Target, the Opacity protein from Pseudomonadota: MSERVIDGPGKLAGAACFCLCLFTTAAAAQDLSLYSGTALQYYTKNDDGPSKSDLNAYLELDYSGAYAGIWAEVTNWEDYNEVDLYLGYRGEAGRLSYDANYYYYIYPDVDDADYGELGLVLDYALTDTFSIGTELYTQPESGNGSAYLTAALAAGDRFGFDVSWGKNDEGFGTYAEWEIGGSYAISDEVSLGLRYYNGEAYDNYFRLELAWNTTLLTR

Starting minibinder: SKKERYKKLLSLFEKLLKNDPEKLKKLFSKKEIKDLFRAFIRTQKGGLGAQGYLRNFYRFYRRR

Structure prediction before any mutation:
Amino acid sequence: MSERVIDGPGKLAGAACFCLCLFTTAAAAQDLSLYSGTALQYYTKNDDGPSKSDLNAYLELDYSGAYAGIWAEVTNWEDYNEVDLYLGYRGEAGRLSYDANYYYYIYPDVDDADYGELGLVLDYALTDTFSIGTELYTQPESGNGSAYLTAALAAGDRFGFDVSWGKNDEGFGTYAEWEIGGSYAISDEVSLGLRYYNGEAYDNYFRLELAWNTTLLTR
Amino acid sequence: SKKERYKKLLSLFEKLLKNDPEKLKKLFSKKEIKDLFRAFIRTQKGGLGAQGYLRNFYRFYRRR
Repeated sequence: MSERVIDGPGKLAGAACFCLCLFTTAAAAQDLSLYSGTALQYYTKNDDGPSKSDLNAYLELDYSGAYAGIWAEVTNWEDYNEVDLYLGYRGEAGRLSYDANYYYYIYPDVDDADYGELGLVLDYALTDTFSIGTELYTQPESGNGSAYLTAALAAGDRFGFDVSWGKNDEGFGTYAEWEIGGSYAISDEVSLGLRYYNGEAYDNYFRLELAWNTTLLTR
Repeated sequence: SKKERYKKLLSLFEKLLKNDPEKLKKLFSKKEIKDLFRAFIRTQKGGLGAQGYLRNFYRFYRRR
């Protein structure tokens, strides 16, 4: 069992070559999976506004690391519901895990807010339980982008911890942000999460998460 | 500070988006409104929807 991630490179040429080599190897094994899940998330925002929560669900096909899916989220605040259409290629080469992807974000309740984002996520296993990585994103329409450095630690069979620090450019300037996350596997399919968010553009807050994830079909 | 300026901009944006979208369209171009909306959402949810959620899940629970 190996795998990953989610986000996009700013440059396609190197990722395409790398994916072709690994895809050829994966095609010899040929595995098809159908993944799904749902999560309830709660945000402890620390201003005078109301607490925020959301509920999301997804369905994803994965063929030997090439994947495509749909994800939807409803919120209790300001009608900022979201639908994502996404695809990518993920896998491992030795200690390196990689994911090159494209996400298209749709906001049904807000006119003309949709946009696409290319992502590249790389993670290098320094030990069996500790890894470091980077995440690179760019939005072709706007030229905006972001970059993060990450570290992750698996503690025992059921705990995961991770940190990230990075910078984000949203067209009106850049800002740094960082987060610390922890998760606990209640079972193979159900987990609890707690994540701390802080940055230059907002006051800090926590996110609580109860998530269910399953494999509907595997071949 | 940078934080104070960014928070004020996004707060004004949210207020106009909710209460006076005609004024928002007068003050900002379509591109600027889209950039501001994306920035607002990212500062409220700590990540990009499915990308943020699935990345963390995959890292800890589906990686082989």

All structures and binding effects below are predicted by computation, not measured in a laboratory.

## Candidate 1

Binder K34 and R55 form salt bridges with target E141 and E135, and binder L36 rests on target F172. Is complex formation favoured or disfavoured by K34A, L36A and R55Y?

Result: Strongly disfavoured, in the prediction. A36 still reaches target F172, but both bridges vanish and the binder shifts. Removing positive charges from this acidic surface is the likely cost.

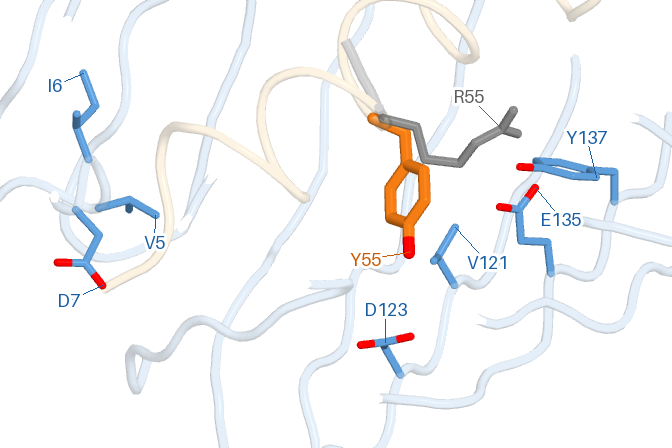
R55Y near target V121, E135 and Y137, with the old side chain gray, the new one orange and target residues blue. Each close-up shows one of several predicted models, with close polar atoms joined by dashes; some don't hold up in repeat predictions, and the text doesn't count them.

## Candidate 2

Binder F37 lies against target Y80, Y107, V110 and A113. Binder A50 sits among target aromatics, its backbone bonded to target D84, and binder F57 touches target N213. Are F37M, A50L and F57A beneficial, detrimental or neutral?

Result: Predicted detrimental. M37 loses both tyrosines, L50 keeps only target W71, and A57 hardly reaches its partner. Leucine may be too bulky for the alanine's niche.

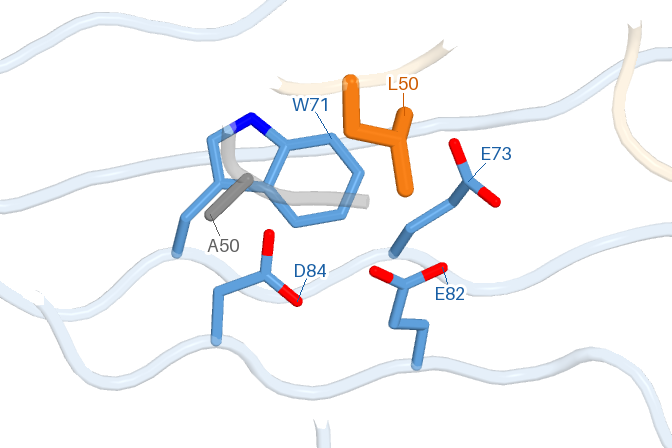
A50L near target W71 and D84, with the old binder laid onto the new pose.

## Candidate 3

Binder Q44 hydrogen-bonds to target K52, binder A50 to target D84, and binder R59 pairs with target E135 and D162. Would Q44K, A50P and R59F hurt binding?

Result: Yes, they are predicted to hurt. All those links disappear, and binder K44 sits near the like-charged target K45. Proline has no backbone NH to donate, which may explain the lost D84 bond.

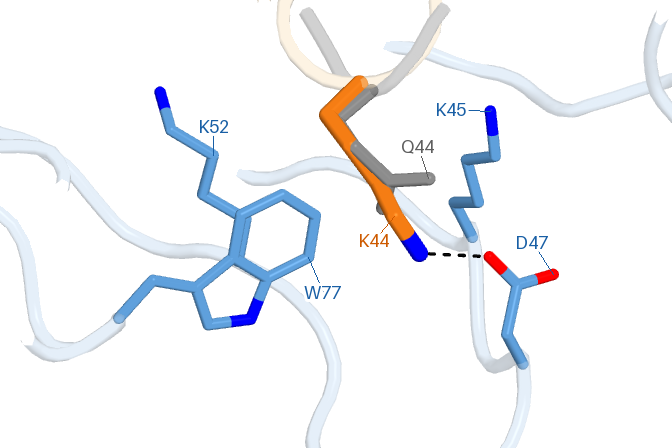
Q44K near target K45, K52 and W77.

## Candidate 4

Binder K30 grazes target D112, the backbone of binder G46 bonds to target Y205, and binder F57 touches target N213. Would the K30E, G46K, F57L variant bind better or worse than the running best?

Result: Worse, as modelled. K46 gains a salt bridge with target E177 and L57 keeps its partner, while E30 makes no lasting contact. The contacts do not clearly explain the decline.

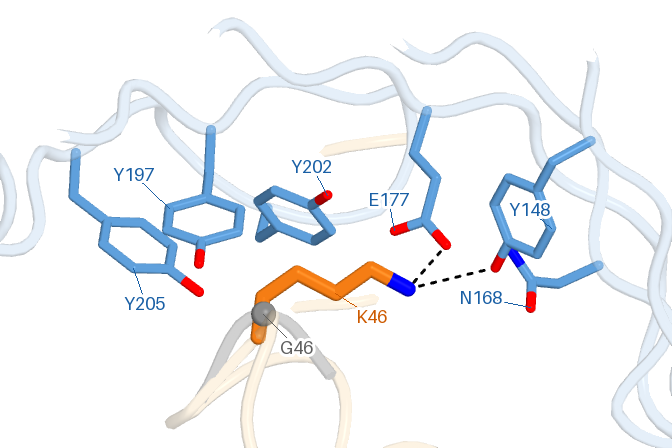
G46K near target E177, Y197 and Y205.

## Candidate 5

Binder D35 touches target F172, binder Q51 lies against target Y103 and Y137, and binder Y58 against target R90. Do D35N, Q51R and Y58R favour or disfavour the complex?

Result: They favour it, by prediction, and all three carry forward in a new running best. N35 hydrogen-bonds to target N144, while R51 and R58 pair with target E117 and E60, although R58 also neighbours the positive target R90. Removing an acid and adding two arginines probably suits the target's many carboxylates, but no single substitution can be credited.

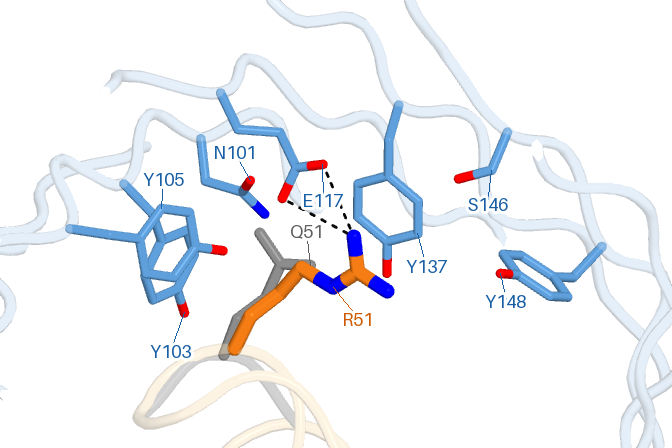
Q51R near target Y103, E117 and Y137.

## Candidate 6

Binder L36 touches target F172. Binder Y53 spans target A39, Y58, W71, E209 and A211 and, like binder F57, meets target N213. Which label fits L36S, Y53Q and F57L: beneficial, detrimental or neutral?

Result: Detrimental, computationally. S36 and L57 keep their partners, while Q53 gives up most of its packing for hydrogen bonds to target Q41 and N56. Which change is responsible is unclear.

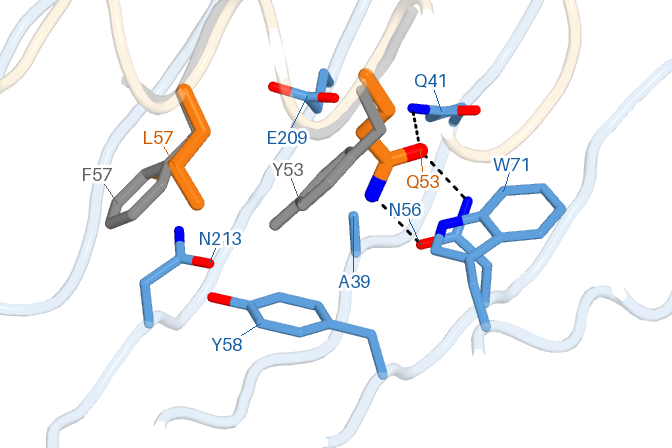
Y53Q and F57L near target Q41, N56, W71 and N213.

## Candidate 7

Binder Y6 bonds to the backbone of target F172 and G173, binder N35 to target N144, and binder K45 pairs with target E73 and E82. Would Y6F, N35K and K45S weaken the binder's hold?

Result: Yes, the predicted loss is large. F6 still packs but lacks the bonding hydroxyl, K35 bonds instead to the backbone of target S142, and S45 forms neither salt bridge. The missing polar anchors probably add up.

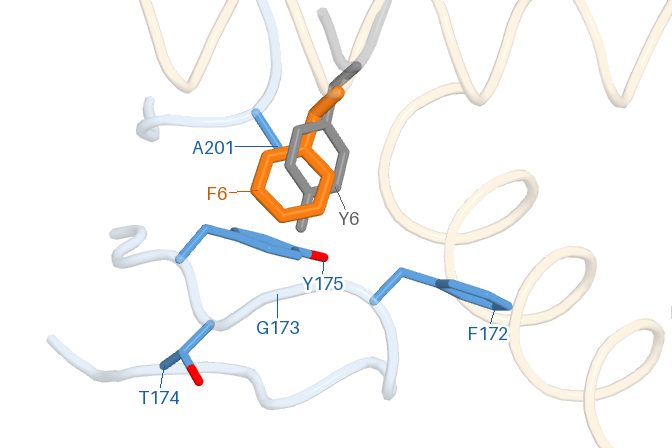
Y6F near target F172, G173 and Y175.

## Candidate 8

Binder I41 rests on target Y80 and Y107, binder R55 bridges target E135 and E179, and binder R58 pairs with target E60. Would I41D, R55K and R58K bind better or worse than the running best?

Result: Far worse, according to the prediction. D41 loses the tyrosines and sits near target E82, a likely repulsion. K58 keeps its salt bridge, but K55 holds only E135, perhaps because lysine cannot span two acids as readily as arginine.

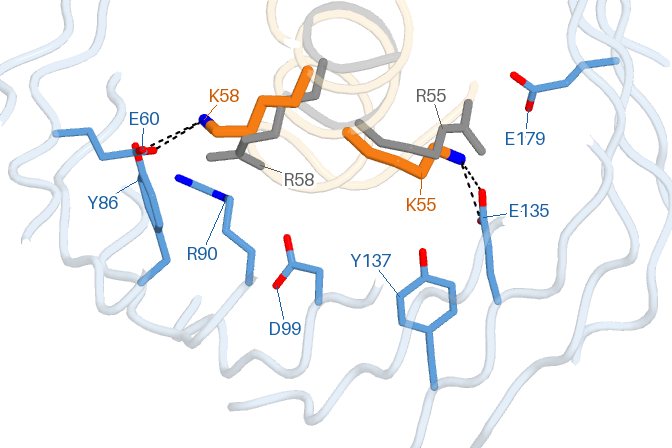
R58K and R55K near target E60, R90, E135 and E179.

## Candidate 9

Binder L17 brushes target Y80, binder R38 engages target Y115, Q139 and E170, and the backbone of binder G46 bonds to target R207. Is the complex favoured or disfavoured by L17E, R38A and G46A?

Result: Predicted to be disfavoured. E17 stays peripheral, A46 bonds to target Y205 instead, and A38 retains only Y115. Losing the hydrogen bond and salt bridge at position 38 is a plausible cause.

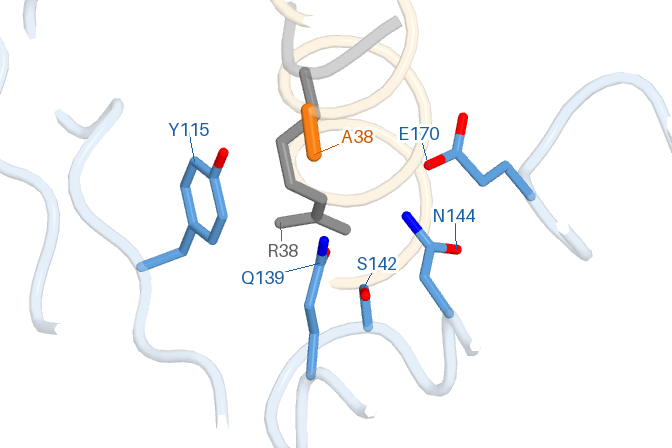
R38A near target Y115, Q139 and E170.

## Candidate 10

Binder F37 contacts target Y80 and Y107, binder L54 contacts target Y58 and Y86, and binder R55 bridges target E135 and E179. Are F37L, L54F and R55P beneficial, detrimental or neutral?

Result: Strongly detrimental in the model, and the binder shifts. L37 misses both tyrosines, F54 moves onto target Y86 and Y103, and P55 loses both acids. Proline may also distort the binder's last helix.

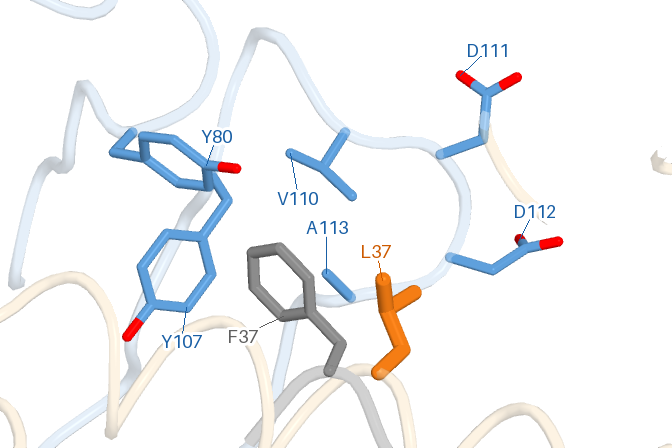
F37L near target Y80, Y107, V110 and A113.

## Candidate 11

Binder L17 brushes target Y80, binder Q44 bonds to target K52 beside W77, and binder F57 touches target N213. Would L17I, Q44L and F57Y hurt binding?

Result: Yes, weaker binding is expected. I17 has no stable partner, Y57 adds nothing, and L44 exchanges its hydrogen bond for contact with target Y80. These modest changes offer no clear explanation.

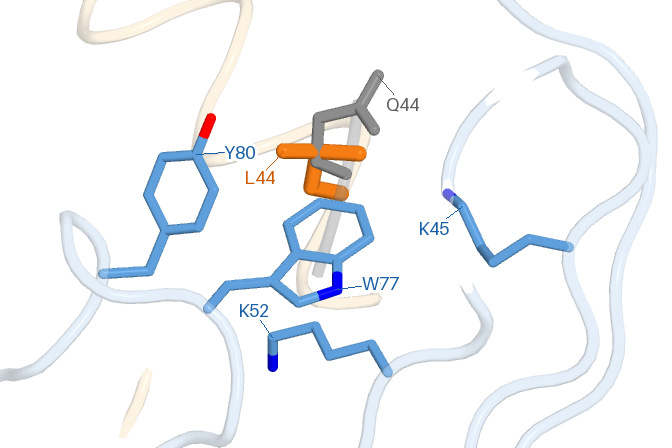
Q44L near target K52, W77 and Y80.

## Candidate 12

Binder L17 brushes target Y80, binder R38 links to target Q139 and E170, and binder Y53 covers a patch including target Y58 and W71. Would L17K, R38K and Y53S bind better or worse than the running best?

Result: Better, as predicted, and all three carry forward in the new running best. K17 pairs with target D79, K38 keeps the arginine's links and adds target S142, and S53 bonds to target Q41 while still touching W71. The added polar links may account for the gain. A large ring at position 53 appears dispensable, so its loss alone probably does not explain candidate 6.

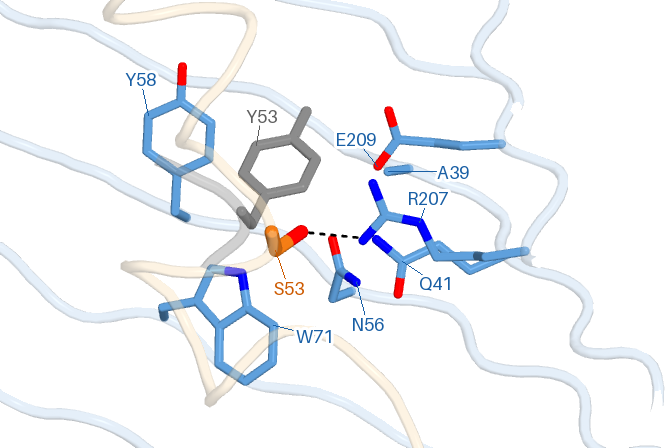
Y53S near target Q41, Y58 and W71.

## Candidate 13

Binder N35 bonds to target N144, while binder K38 and R51 pair with target E170 and E117. Is complex formation favoured or disfavoured by N35F, K38T and R51L?

Result: Heavily disfavoured, by computation. F35, T38 and L51 all still touch the target, but their hydrogen bonds and salt bridges are gone. Filling the space is apparently not enough here.

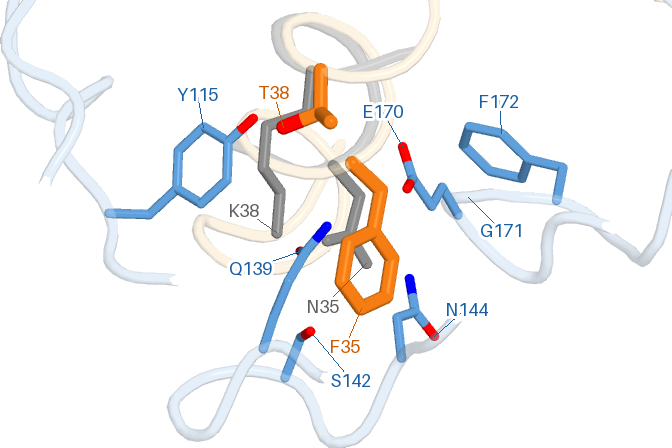
N35F and K38T near target Q139, N144 and E170.

## Candidate 14

Binder K34 pairs with target E141, binder Q44 rests on target W77, and binder G52 grazes target R207. Which label suits K34Q, Q44E and G52F: beneficial, detrimental or neutral?

Result: Predicted to be strongly detrimental. E44 gains a salt bridge with target K52, but Q34 loses E141 and F52 presses against target Y58. The binder shifts and its A50 loses the bond to target D84, suggesting that the new ring crowds the site.

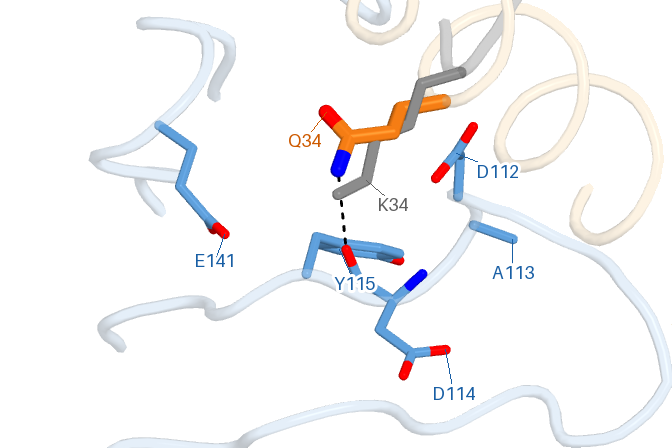
K34Q near target A113, D114 and E141.

## Candidate 15

Binder K18 and K34 pair with target E78 and E141, and binder F40 rests on target Y80. Would K18Q, K34L and F40Y impair binding?

Result: Yes, severely, in the prediction. Y40 keeps its partner, but Q18 disengages and L34 merely lies against target A113 and Y115. Every candidate removing the charge at position 34 so far fares much worse, which suggests that it matters, though it never changes alone.

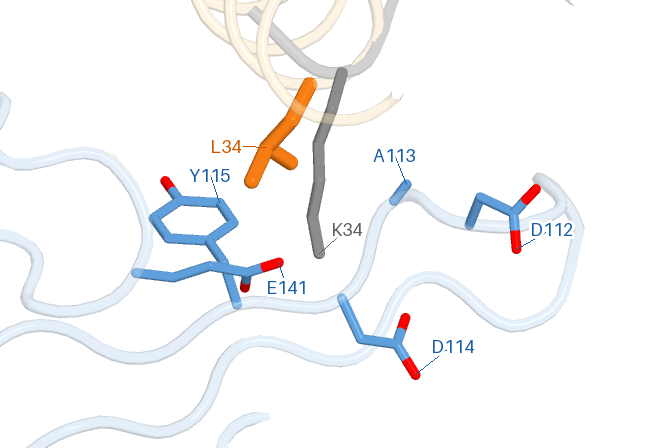
K34L near target A113, Y115 and E141.

## Candidate 16

Binder K17 pairs with target D79, binder F37 contacts target Y80 and Y107, and binder N56 bonds to target R195. Would K17M, F37L and N56E bind better or worse than the running best?

Result: Predicted worse. M17 loses its partner and L37 again misses the tyrosines. E56 pairs with target R195 and R207, but nearby target E179 and E209 may offset that attraction.

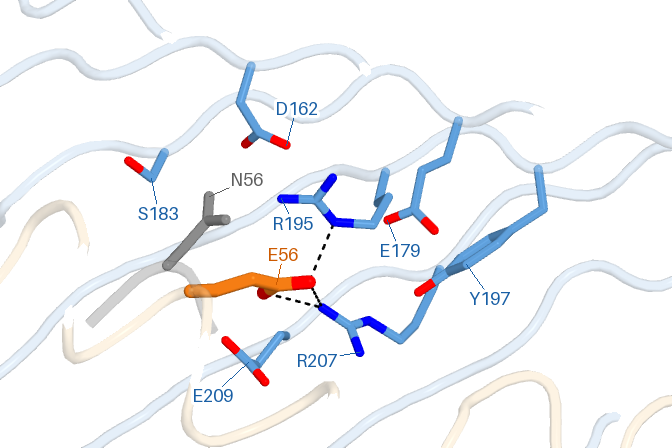
N56E near target E179, R195, R207 and E209.

## Candidate 17

Binder N35 bonds to target N144, binder F37 occupies the hydrophobic patch around target Y107, and binder T43 touches target Y202. Do N35R, F37K and T43P favour or disfavour the complex?

Result: They are predicted to disfavour it greatly. No reliable binding arrangement emerges, so the new contacts are unknown. A charge in a hydrophobic patch and a proline within a helix are both plausible causes.

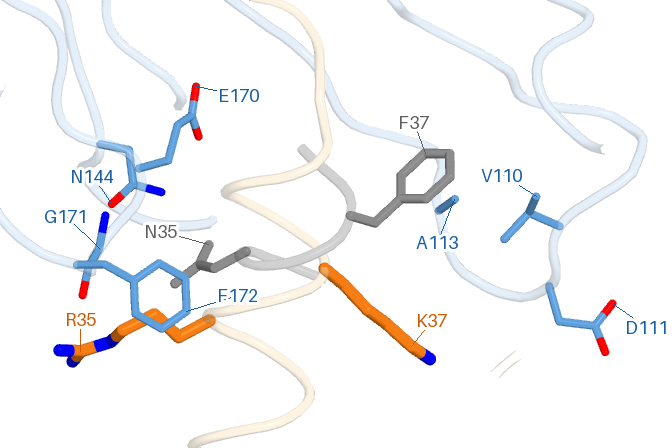
N35R and F37K near target V110, N144 and F172, with the variant laid onto the earlier design's pose.

## Candidate 18

Binder L9 touches target F172, binder G49 lies close to target W71, E82, D84 and Y105, and binder R58 pairs with target E60. Are L9W, G49L and R58Y beneficial, detrimental or neutral?

Result: Very detrimental, as computed. W9 makes no lasting contact, binder Y58 loses the salt bridge, and L49 meets target Y43. Neighbouring binder A50 loses its bond to target D84, so leucine may disturb this close-fitting turn.

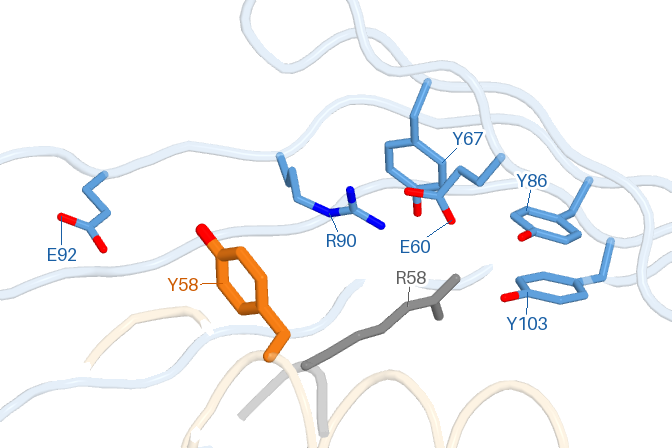
R58Y near target E60, R90 and Y103.

## What the target wants

The best design overall is candidate 12, predicted to bind far better than the start. It carries L17K, D35N, R38K, Q51R, Y53S and Y58R.

Final sequence: SKKERYKKLLSLFEKLKKNDPEKLKKLFSKKEIKNLFKAFIRTQKGGLGARGSLRNFRRFYRRR

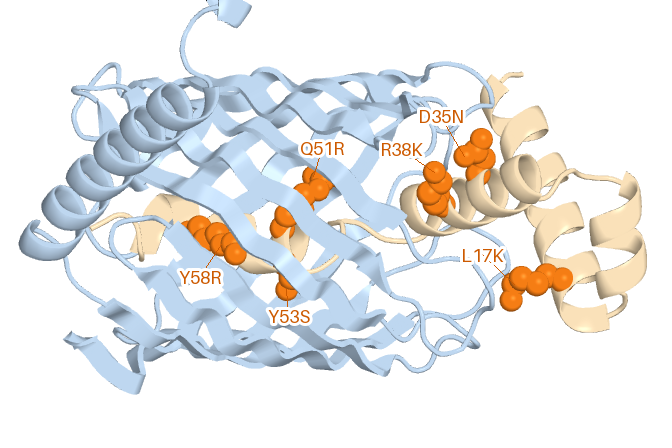
The final complex, with the target pale blue, the binder pale orange and side chains that differ from the start as orange spheres.

Because substitutions come in groups, each position's role is an inference. The predictions favour positive side chains aimed at target acids: binder K17 at D79, K34 at E141, K38 at E170, K45 at E73, R51 at E117, R55 at E135 and E179, R58 at E60, and R59 at E135 and D162. They also favour hydrogen-bonding groups at binder Y6, N35 and S53, and hydrophobic F37 and I41 against target Y80 and Y107.

Binder positions 46, 49, 50 and 52 appear best kept as glycine or alanine. The predictions discourage bulk there, proline within the helices, charges in the tyrosine patch, and trading established salt bridges for hydrophobic contact.